The target was a DUF4258 domain-containing protein from Lichenibacterium minor, represented by this sequence: MKERLRMAQANYKTETGVVRSVAANPSCHWIWTRHAREEMRNDQRVIADIQHALTNGHVDLIERKQDDVWRVLGRDLDGKPCGVACAVDEDIPSIKVITTF

The starting binder was an 80-residue miniprotein: SEIRRMYDTLLDIFETNNSPRAYRVAVRIERELLALIPPNPSPATLRILASLIFIMRGMRKQGKYFELLEKKEAAKKKKQ

Structure prediction before any mutation:
Amino acid sequence: MKERLRMAQANYKTETGVVRSVAANPSCHWIWTRHAREEMRNDQRVIADIQHALTNGHVDLIERKQDDVWRVLGRDLDGKPCGVACAVDEDIPSIKVITTF
Amino acid sequence: SEIRRMYDTLLDIFETNNSPRAYRVAVRIERELLALIPPNPSPATLRILASLIFIMRGMRKQGKYFELLEKKEAAKKKKQ
């Protein structure tokens, strides 16, 4: 069990460090899609919940559609599992929150 | 709740509006929301307040950025 989590984290260990660092950066530019805002409303989540999940979560999947979409698994401030699909740019820096679940 | 609805409105303004007028509307809504906060706010209300600080700071940054872009576009038109 720990070995599987360590291996999954090792597969995206660099990206996990990147998203945590960018999310914690006070200069980060945030974009909240309409779909993400609707899902946050439906789940009674606010920005603080999503930022917590991103700062303390891990990347478990990267989808390479038109742009890279990172799936981050973490927890909201109520401790409930919280997934975030986002586009991360280290250089701006920025995070676009595409989907929450 | 009315506080949640005002928060949702502010987040929507933050993401859909890109003008100094939108910022002035947001400031008025923020003031009205803060006036509704009870003396002993729930944890859910406190999370809204923390998120509101982020939204309003972001809107001030956006307003400054949009003013810069408008000045650059105006200067470009003058030189044409």
């Amino acid at each position: 069990m720990k070995e599987r989590l360590r291996m999954a984290q090792a597969n995206y260990k660099t990206e996990t460090g990147v998203v945590r660092s960018v999310a914690a950066n006070p200069s980060c530019h945030w974009i909240w899609t309409r779909h993400a805002r609707e899902e946050m409303r439906n789940d009674q989540r606010v920005i603080a919940d999503i930022q917590h999940a991103l700062t303390n979560g891990h990347v478990d999947l990267i989808e390479r559609k038109q742009d890279d979409v990172w799936r981050v698994l973490g927890r909201d401030l109520d401790g409930k599992p919280c997934g975030v699909a986002c586009a991360v740019d280290e250089d701006i820096p920025s995070i676009k929150v595409i989907t929450t679940f | 709740s009315e506080i949640r609805r005002m928060y949702d409105t502010l987040l929507d303004i933050f993401e859909t509006n890109n003008s100094p007028r939108a910022y002035r509307v947001a400031v008025r809504i923020e003031r009205e929301l803060l006036a509704l906060i009870p003396p002993n706010p729930s944890p859910a209300t406190l999370r809204i307040l923390a998120s509101l600080i982020f939204i309003m700071r972001g809107m001030r940054k956006q307003g400054k950025y949009f003013e810069l872009l408008e000045k650059k576009e105006a200067a470009k038109k003058k030189k044409q």

The site on the target combined a strand carrying Trp30, Ile31 and Trp32, a helix presenting Arg37 and Arg41, and the stretch from Gln44 to Asp49, with Leu77 and Asp78 nearby. The binder met it with its first and third helices. All structures were computed, and every statement about binding came from a prediction of interface quality rather than a measurement.

## Round 1: Y7L/L11V/K61D

With Y7L/L11V/K61D, predicted affinity fell far below that of the starting design. In the binder's first helix, Tyr7 had lain against target Val46 and hydrogen-bonded to the Ile47 backbone, while Leu11 had nestled among target Trp32, Arg37 and Ile47. Lys61, in the third helix, had bonded to the backbone of target Pro26. The variant could not be placed reliably, and no single mutation could be blamed.

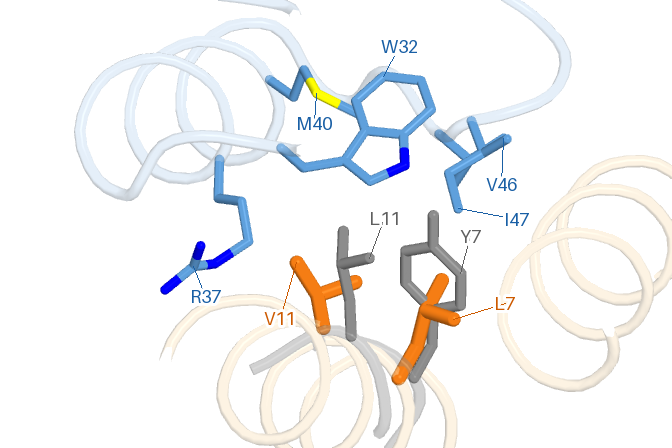
L11V and Y7L overlaid on the earlier pose, with old side chains gray, new ones orange, and target residues including Trp32, Val46 and Ile47 blue. In every panel, a dashed line is a polar contact in that particular model; the discussion ignores those that don't recur across predictions.

## Round 2: Y7F

Y7F had a strongly negative predicted effect. Phenylalanine kept the ring of binder Tyr7 but lacked its hydroxyl, and no convincing complex emerged. This suggested that the hydrogen bond to the backbone of target Ile47 was an important anchor.

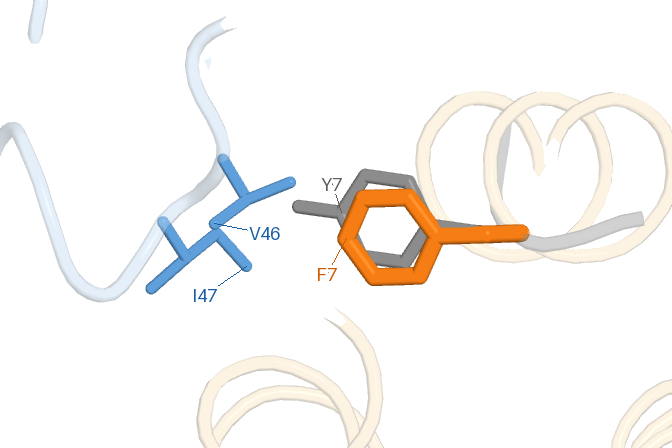
Y7F overlaid on the earlier pose, beside target Val46 and Ile47.

## Round 3: F54Y

F54Y was expected to reduce affinity. Phe54, in the binder's third helix, had rested against target Trp30 and Ile47. The tyrosine's placement was uncertain, but its hydroxyl may have been costly to bury among these nonpolar groups.

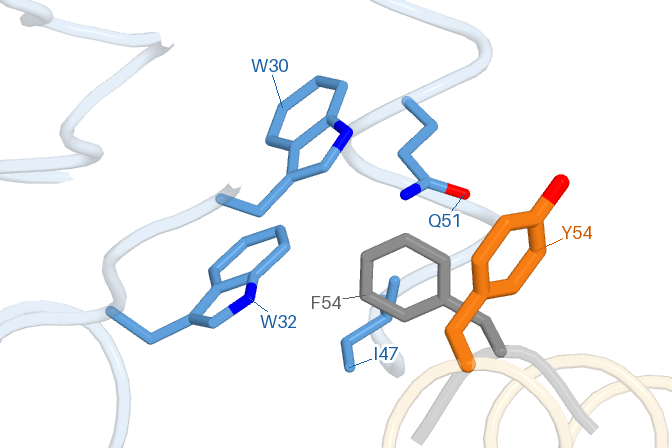
F54Y near target Trp30, Trp32, Ile47 and Gln51.

## Round 4: D8S/E15D/F54M

Predicted affinity fell sharply with D8S/E15D/F54M, and the binding geometry became unclear. Besides replacing the Phe54 ring, these mutations altered two residues of the binder's first helix. Asp8 had touched target Arg41, while Glu15 had lain against target Ile31, Trp32 and Arg37 and hydrogen-bonded to the Trp32 backbone. Aspartate may have been too short for that bond, although its effect was not isolated.

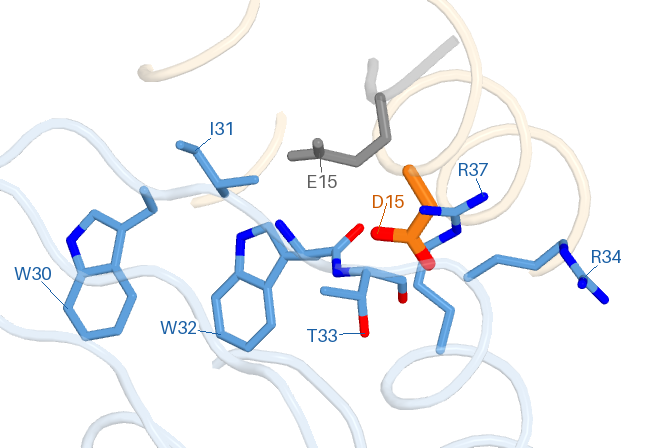
E15D overlaid on the earlier pose, near target Ile31, Trp32 and Arg37.

## Round 5: E15M

On its own, E15M was expected to reduce affinity greatly, and it gave no dependable complex. Methionine offered a reach similar to that of binder Glu15 but no carboxylate, implying that nonpolar contact could not replace the bond to the backbone of target Trp32.

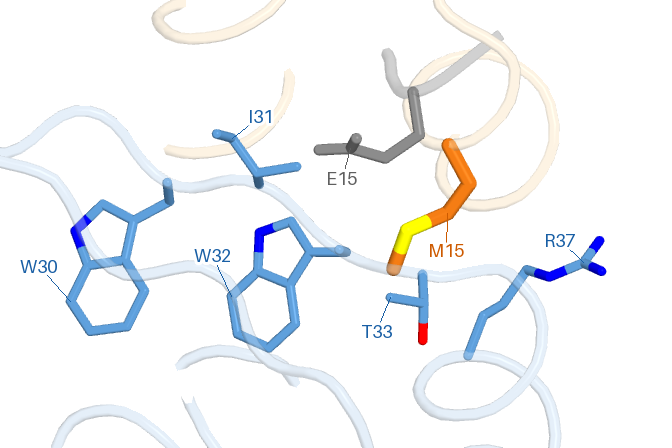
E15M beside target Ile31, Trp32 and Arg37.

## Round 6: F14V/T16W/F54Y

The predicted effect of F14V/T16W/F54Y was strongly negative. In the binder's first helix, Phe14 had leaned on target Trp32, and Thr16 had only grazed target Arg37. Losing one ring and adding a bulky one elsewhere may have compounded the F54Y penalty, but the new contacts could not be established. The starting sequence remained the best design so far.

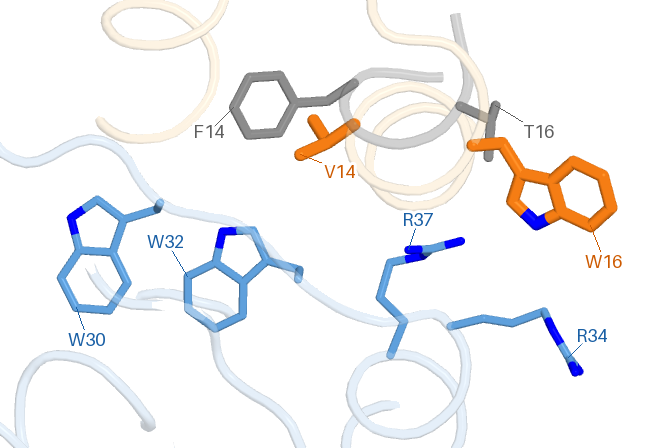
T16W and F14V overlaid on the earlier pose, near target Trp30, Trp32, Arg34 and Arg37.

## Round 7: A44R

Predicted affinity rose with A44R. Ala44, in the binder's third helix, had made no lasting contact, and the arginine merely brushed target Gln44. A long polar side chain may have suited this edge of the site, though so light a contact hardly explained the gain. The mutation was carried forward.

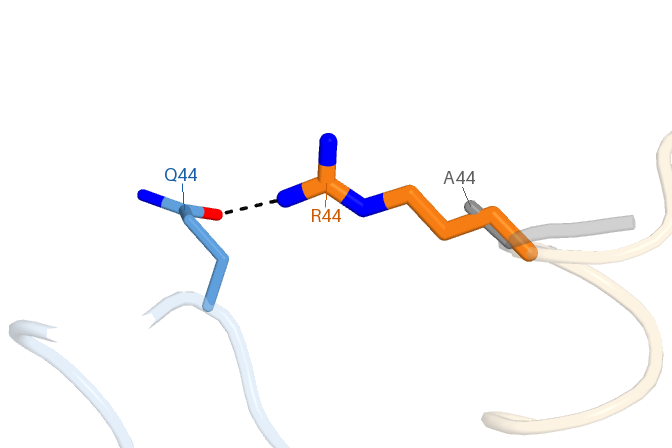
A44R on the binder, beside target Gln44.

## Round 8: Y7W

Adding Y7W to the best design so far made predicted affinity fall steeply and left the binder without a credible placement. The larger indole probably could not reproduce the bond between binder Tyr7 and the backbone of target Ile47. As with phenylalanine, aromatic character appeared insufficient.

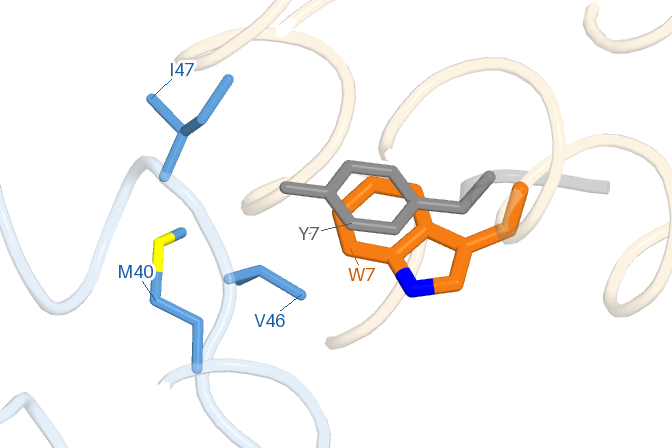
Y7W overlaid on the earlier pose, near target Met40, Val46 and Ile47.

## Round 9: R4Y

R4Y had a negative predicted effect. Arg4, early in the binder's first helix, had hydrogen-bonded to the backbone of target Arg45, whereas tyrosine settled against target Val46. The new packing apparently did not repay the lost polar contact.

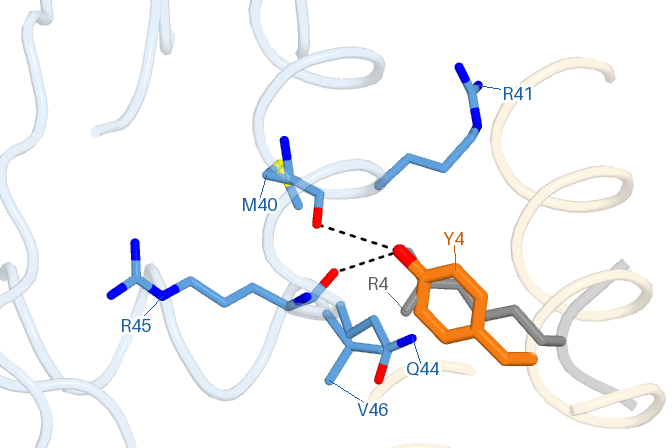
R4Y near target Gln44, Arg45 and Val46.

## Round 10: D8E/E15L/I48M

Together, D8E/E15L/I48M were expected to reduce affinity substantially. Binder Asp8 had by then formed a salt bridge with target Arg41, and Ile48, in the binder's third helix, had skimmed target Val46. Loss of the backbone bond made by binder Glu15 was a plausible cause, but three mutations and an unresolved complex left the question open.

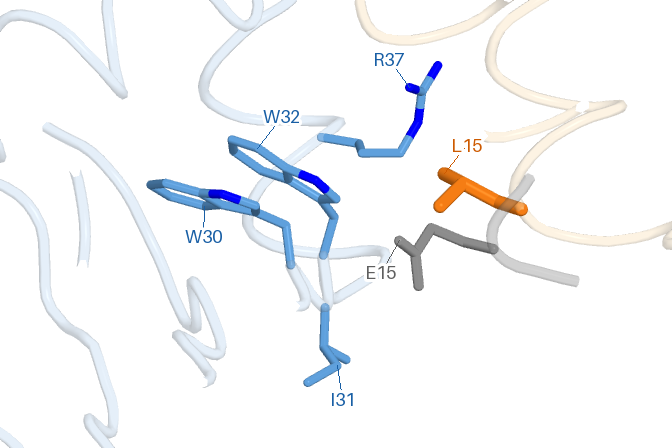
E15L beside target Trp30, Ile31, Trp32 and Arg37.

## Round 11: E15L

With E15L alone, predicted affinity also fell sharply, so the other two mutations were not needed for a large loss. No trustworthy arrangement was found. Like methionine, the leucine side chain presumably failed to replace glutamate's hydrogen bond to the backbone of target Trp32.

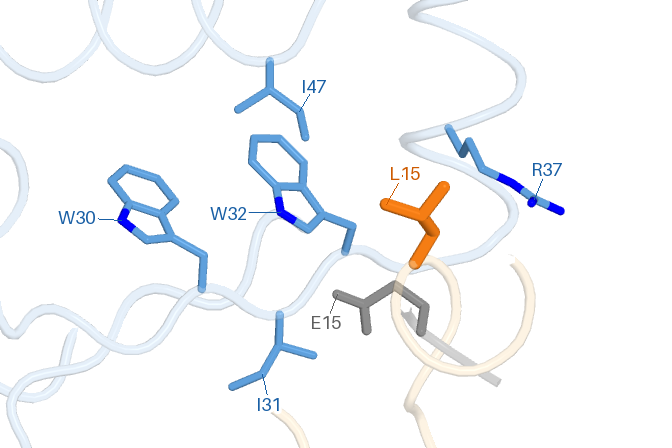
E15L near target Ile31, Trp32, Arg37 and Ile47.

## Round 12: F14Y/N18K/R47K

The predicted effect of F14Y/N18K/R47K was positive. Binder Tyr14 preserved the contact with target Trp32, and loop position 18 made no stable contact before or after. In the third helix, Lys47 retained the arginine's salt bridges to target Asp49 and Asp78 and its contact with Leu77, while adding packing against Asp49. Lysine may have fitted this acidic patch more snugly, but credit could not be assigned to one mutation. All three were kept alongside A44R.

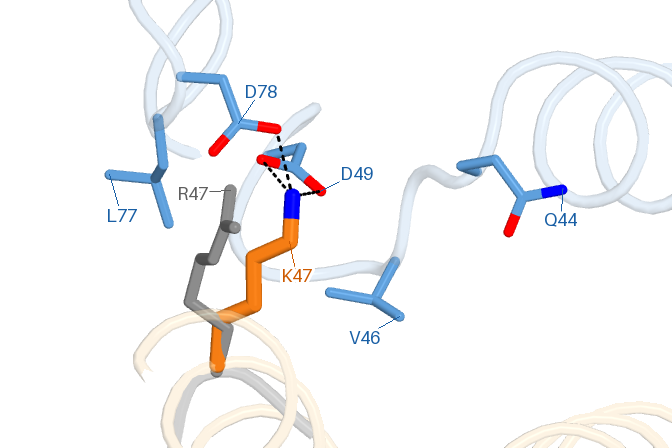
R47K near target Asp49, Leu77 and Asp78.

## Round 13: E15N/R44Q/F54I

E15N/R44Q/F54I brought a large fall in predicted affinity. In the best design so far, binder Glu15 had held the target strand, Arg44 had hydrogen-bonded to target Gln44, and Phe54 had covered target Trp30 and Ile47. The variant adopted a different pose in which none of the replacements engaged the target consistently, perhaps because several anchors had gone at once.

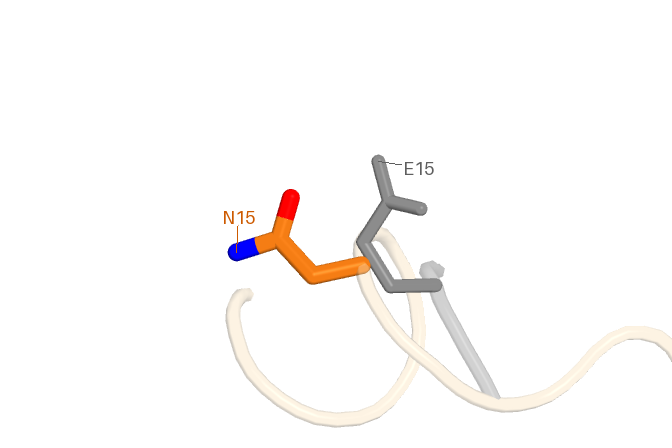
E15N with the old binder overlaid on the new pose, and no target residue near enough to be drawn.

## Round 14: R4W/E15N/S51T

For R4W/E15N/S51T, the predicted effect was strongly negative. Ser51, in the binder's third helix, had sat against target Val46 and Ile47 and bonded to the Ala48 backbone. Binder Arg4 and Glu15 had also bonded to target backbone, so any of the three mutations could have disturbed a hydrogen bond. The modelled complex was too uncertain to say which.

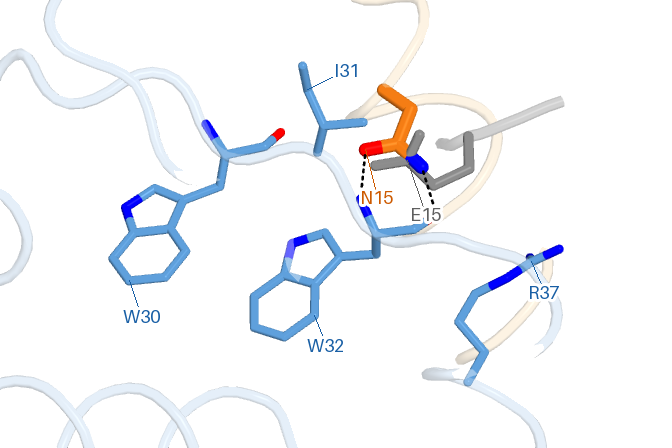
E15N beside target Trp30, Ile31, Trp32 and Arg37.

## Round 15: Y7F

When Y7F recurred in the updated binder, predicted affinity again fell steeply, with no well-defined pose. The gains elsewhere had apparently not made the bond from the Tyr7 hydroxyl to target Ile47 dispensable.

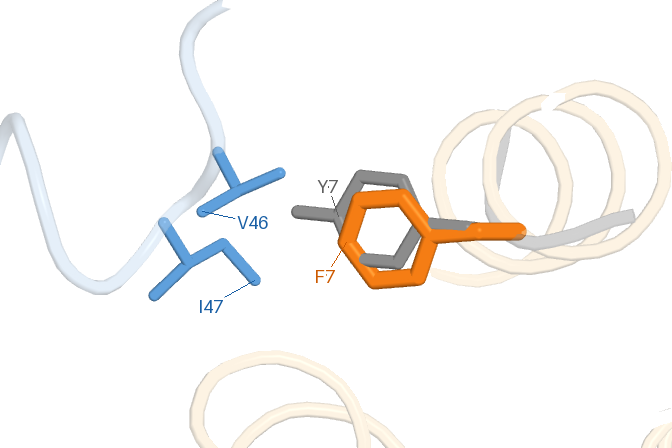
Y7F overlaid on the earlier pose, next to target Val46 and Ile47.

## Round 16: F54R

F54R was expected to reduce affinity severely. It put a charged group where the binder's ring had met target Trp30 and Ile47. The new contacts were undetermined, but stripping water from arginine at this hydrophobic patch was probably costly.

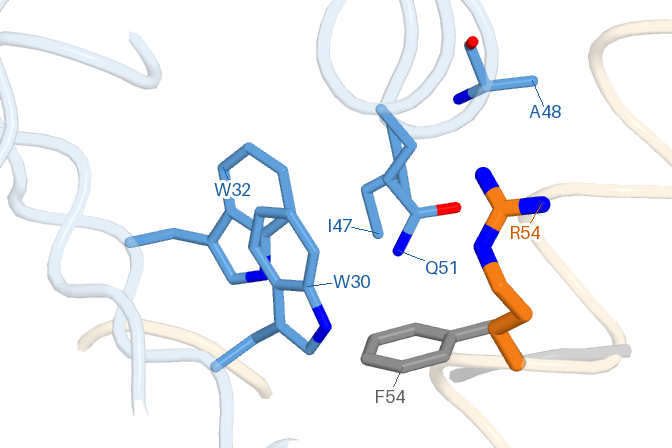
F54R overlaid on the earlier pose, near target Trp30, Trp32 and Ile47.

## Round 17: I55R

Predicted affinity fell heavily with I55R, and no clear binding mode remained. Ile55, in the binder's third helix, had made a nonpolar contact with target Ile47, which likely tolerated arginine's charge or length poorly.

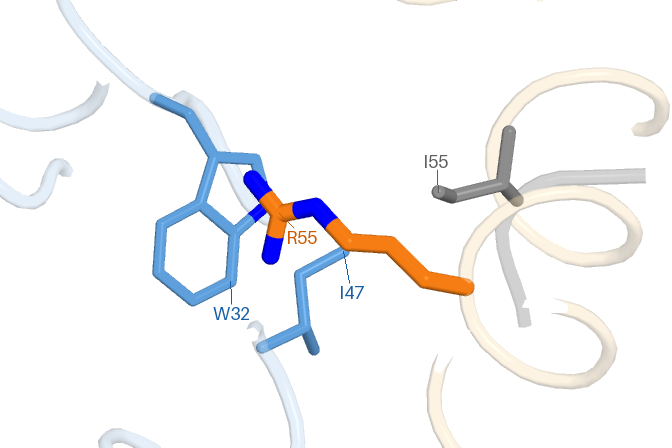
I55R overlaid on the earlier pose, beside target Trp32 and Ile47.

## Round 18: D12E

D12E was expected to enhance affinity. Both acids, at this position in the binder's first helix, formed a salt bridge with target Arg37, so the type of contact did not explain the gain. Glutamate's extra methylene may have allowed a more relaxed geometry. The mutation joined the best design so far.

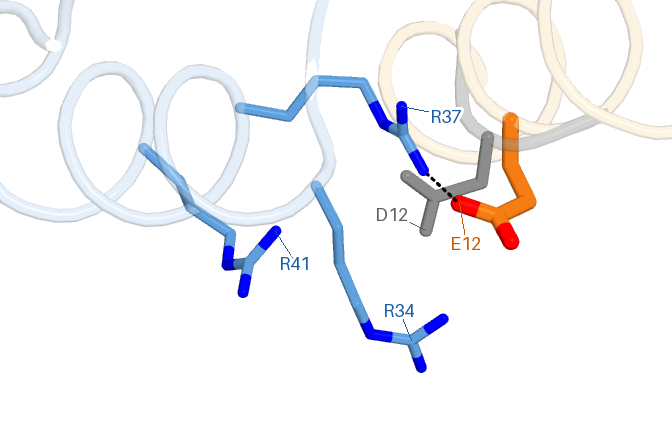
D12E near target Arg34, Arg37 and Arg41.

## Round 19: D8Y

D8Y had a strongly negative predicted effect. Binder Asp8 had by now only grazed target Arg41, whereas tyrosine pressed against it and bonded to the backbone of target Arg45. However, binder Arg4 lost its own bond to that backbone, and binder Tyr14 lost both its packing on target Trp32 and a bond it had acquired to the Trp30 backbone. The local gains seemed to come at a greater cost elsewhere, and the mutation was dropped.

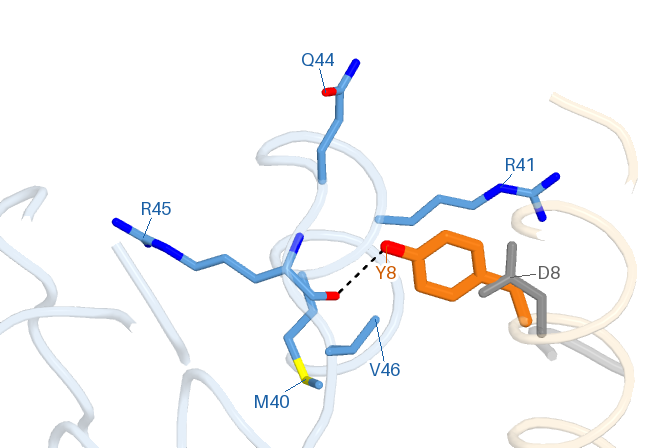
D8Y near target Arg41, Arg45 and Val46.

## The final design

The best design overall came from round 18 and carried D12E/F14Y/N18K/A44R/R47K, with a predicted affinity far above that of the start.

Its sequence was: SEIRRMYDTLLEIYETNKSPRAYRVAVRIERELLALIPPNPSPRTLKILASLIFIMRGMRKQGKYFELLEKKEAAKKKKQ

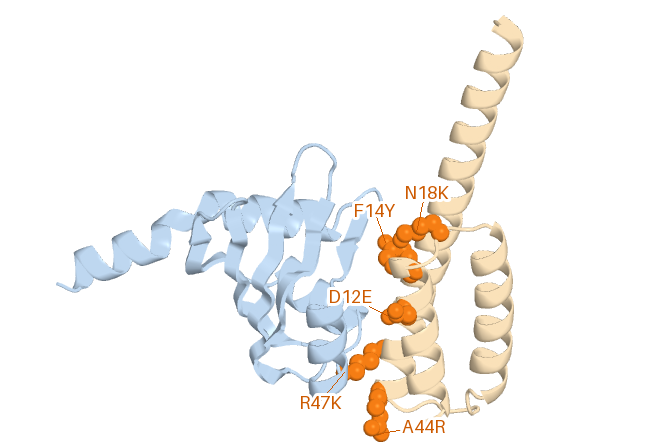
The whole final complex, with the target pale blue, the binder pale orange, and side chains that differ from the start as orange spheres.

The predictions favored a binder that combined hydrogen bonds to the target's backbone with hydrophobic packing. The clearest needs were tyrosine at binder position 7, bonding to target Ile47, and glutamate at 15, bonding to target Trp32. Binder Arg4 and Ser51 added backbone bonds to target Arg45 and Ala48, although Ser51 was never changed alone. Nonpolar Leu11, Phe54 and Ile55, with an aromatic ring at binder position 14, covered the patch formed by target Trp30, Trp32 and Ile47.

Around this core, the predictions favored complementary charges: glutamate at binder position 12 facing target Arg37, and a basic residue at 47 facing target Asp49 and Asp78. Arginine was also preferred to alanine at binder position 44, for less obvious reasons. The binder changes they disfavored were other aromatics at 7, nonpolar replacements at 15, arginine at 54 or 55, and tyrosine at 4, 8 or 54.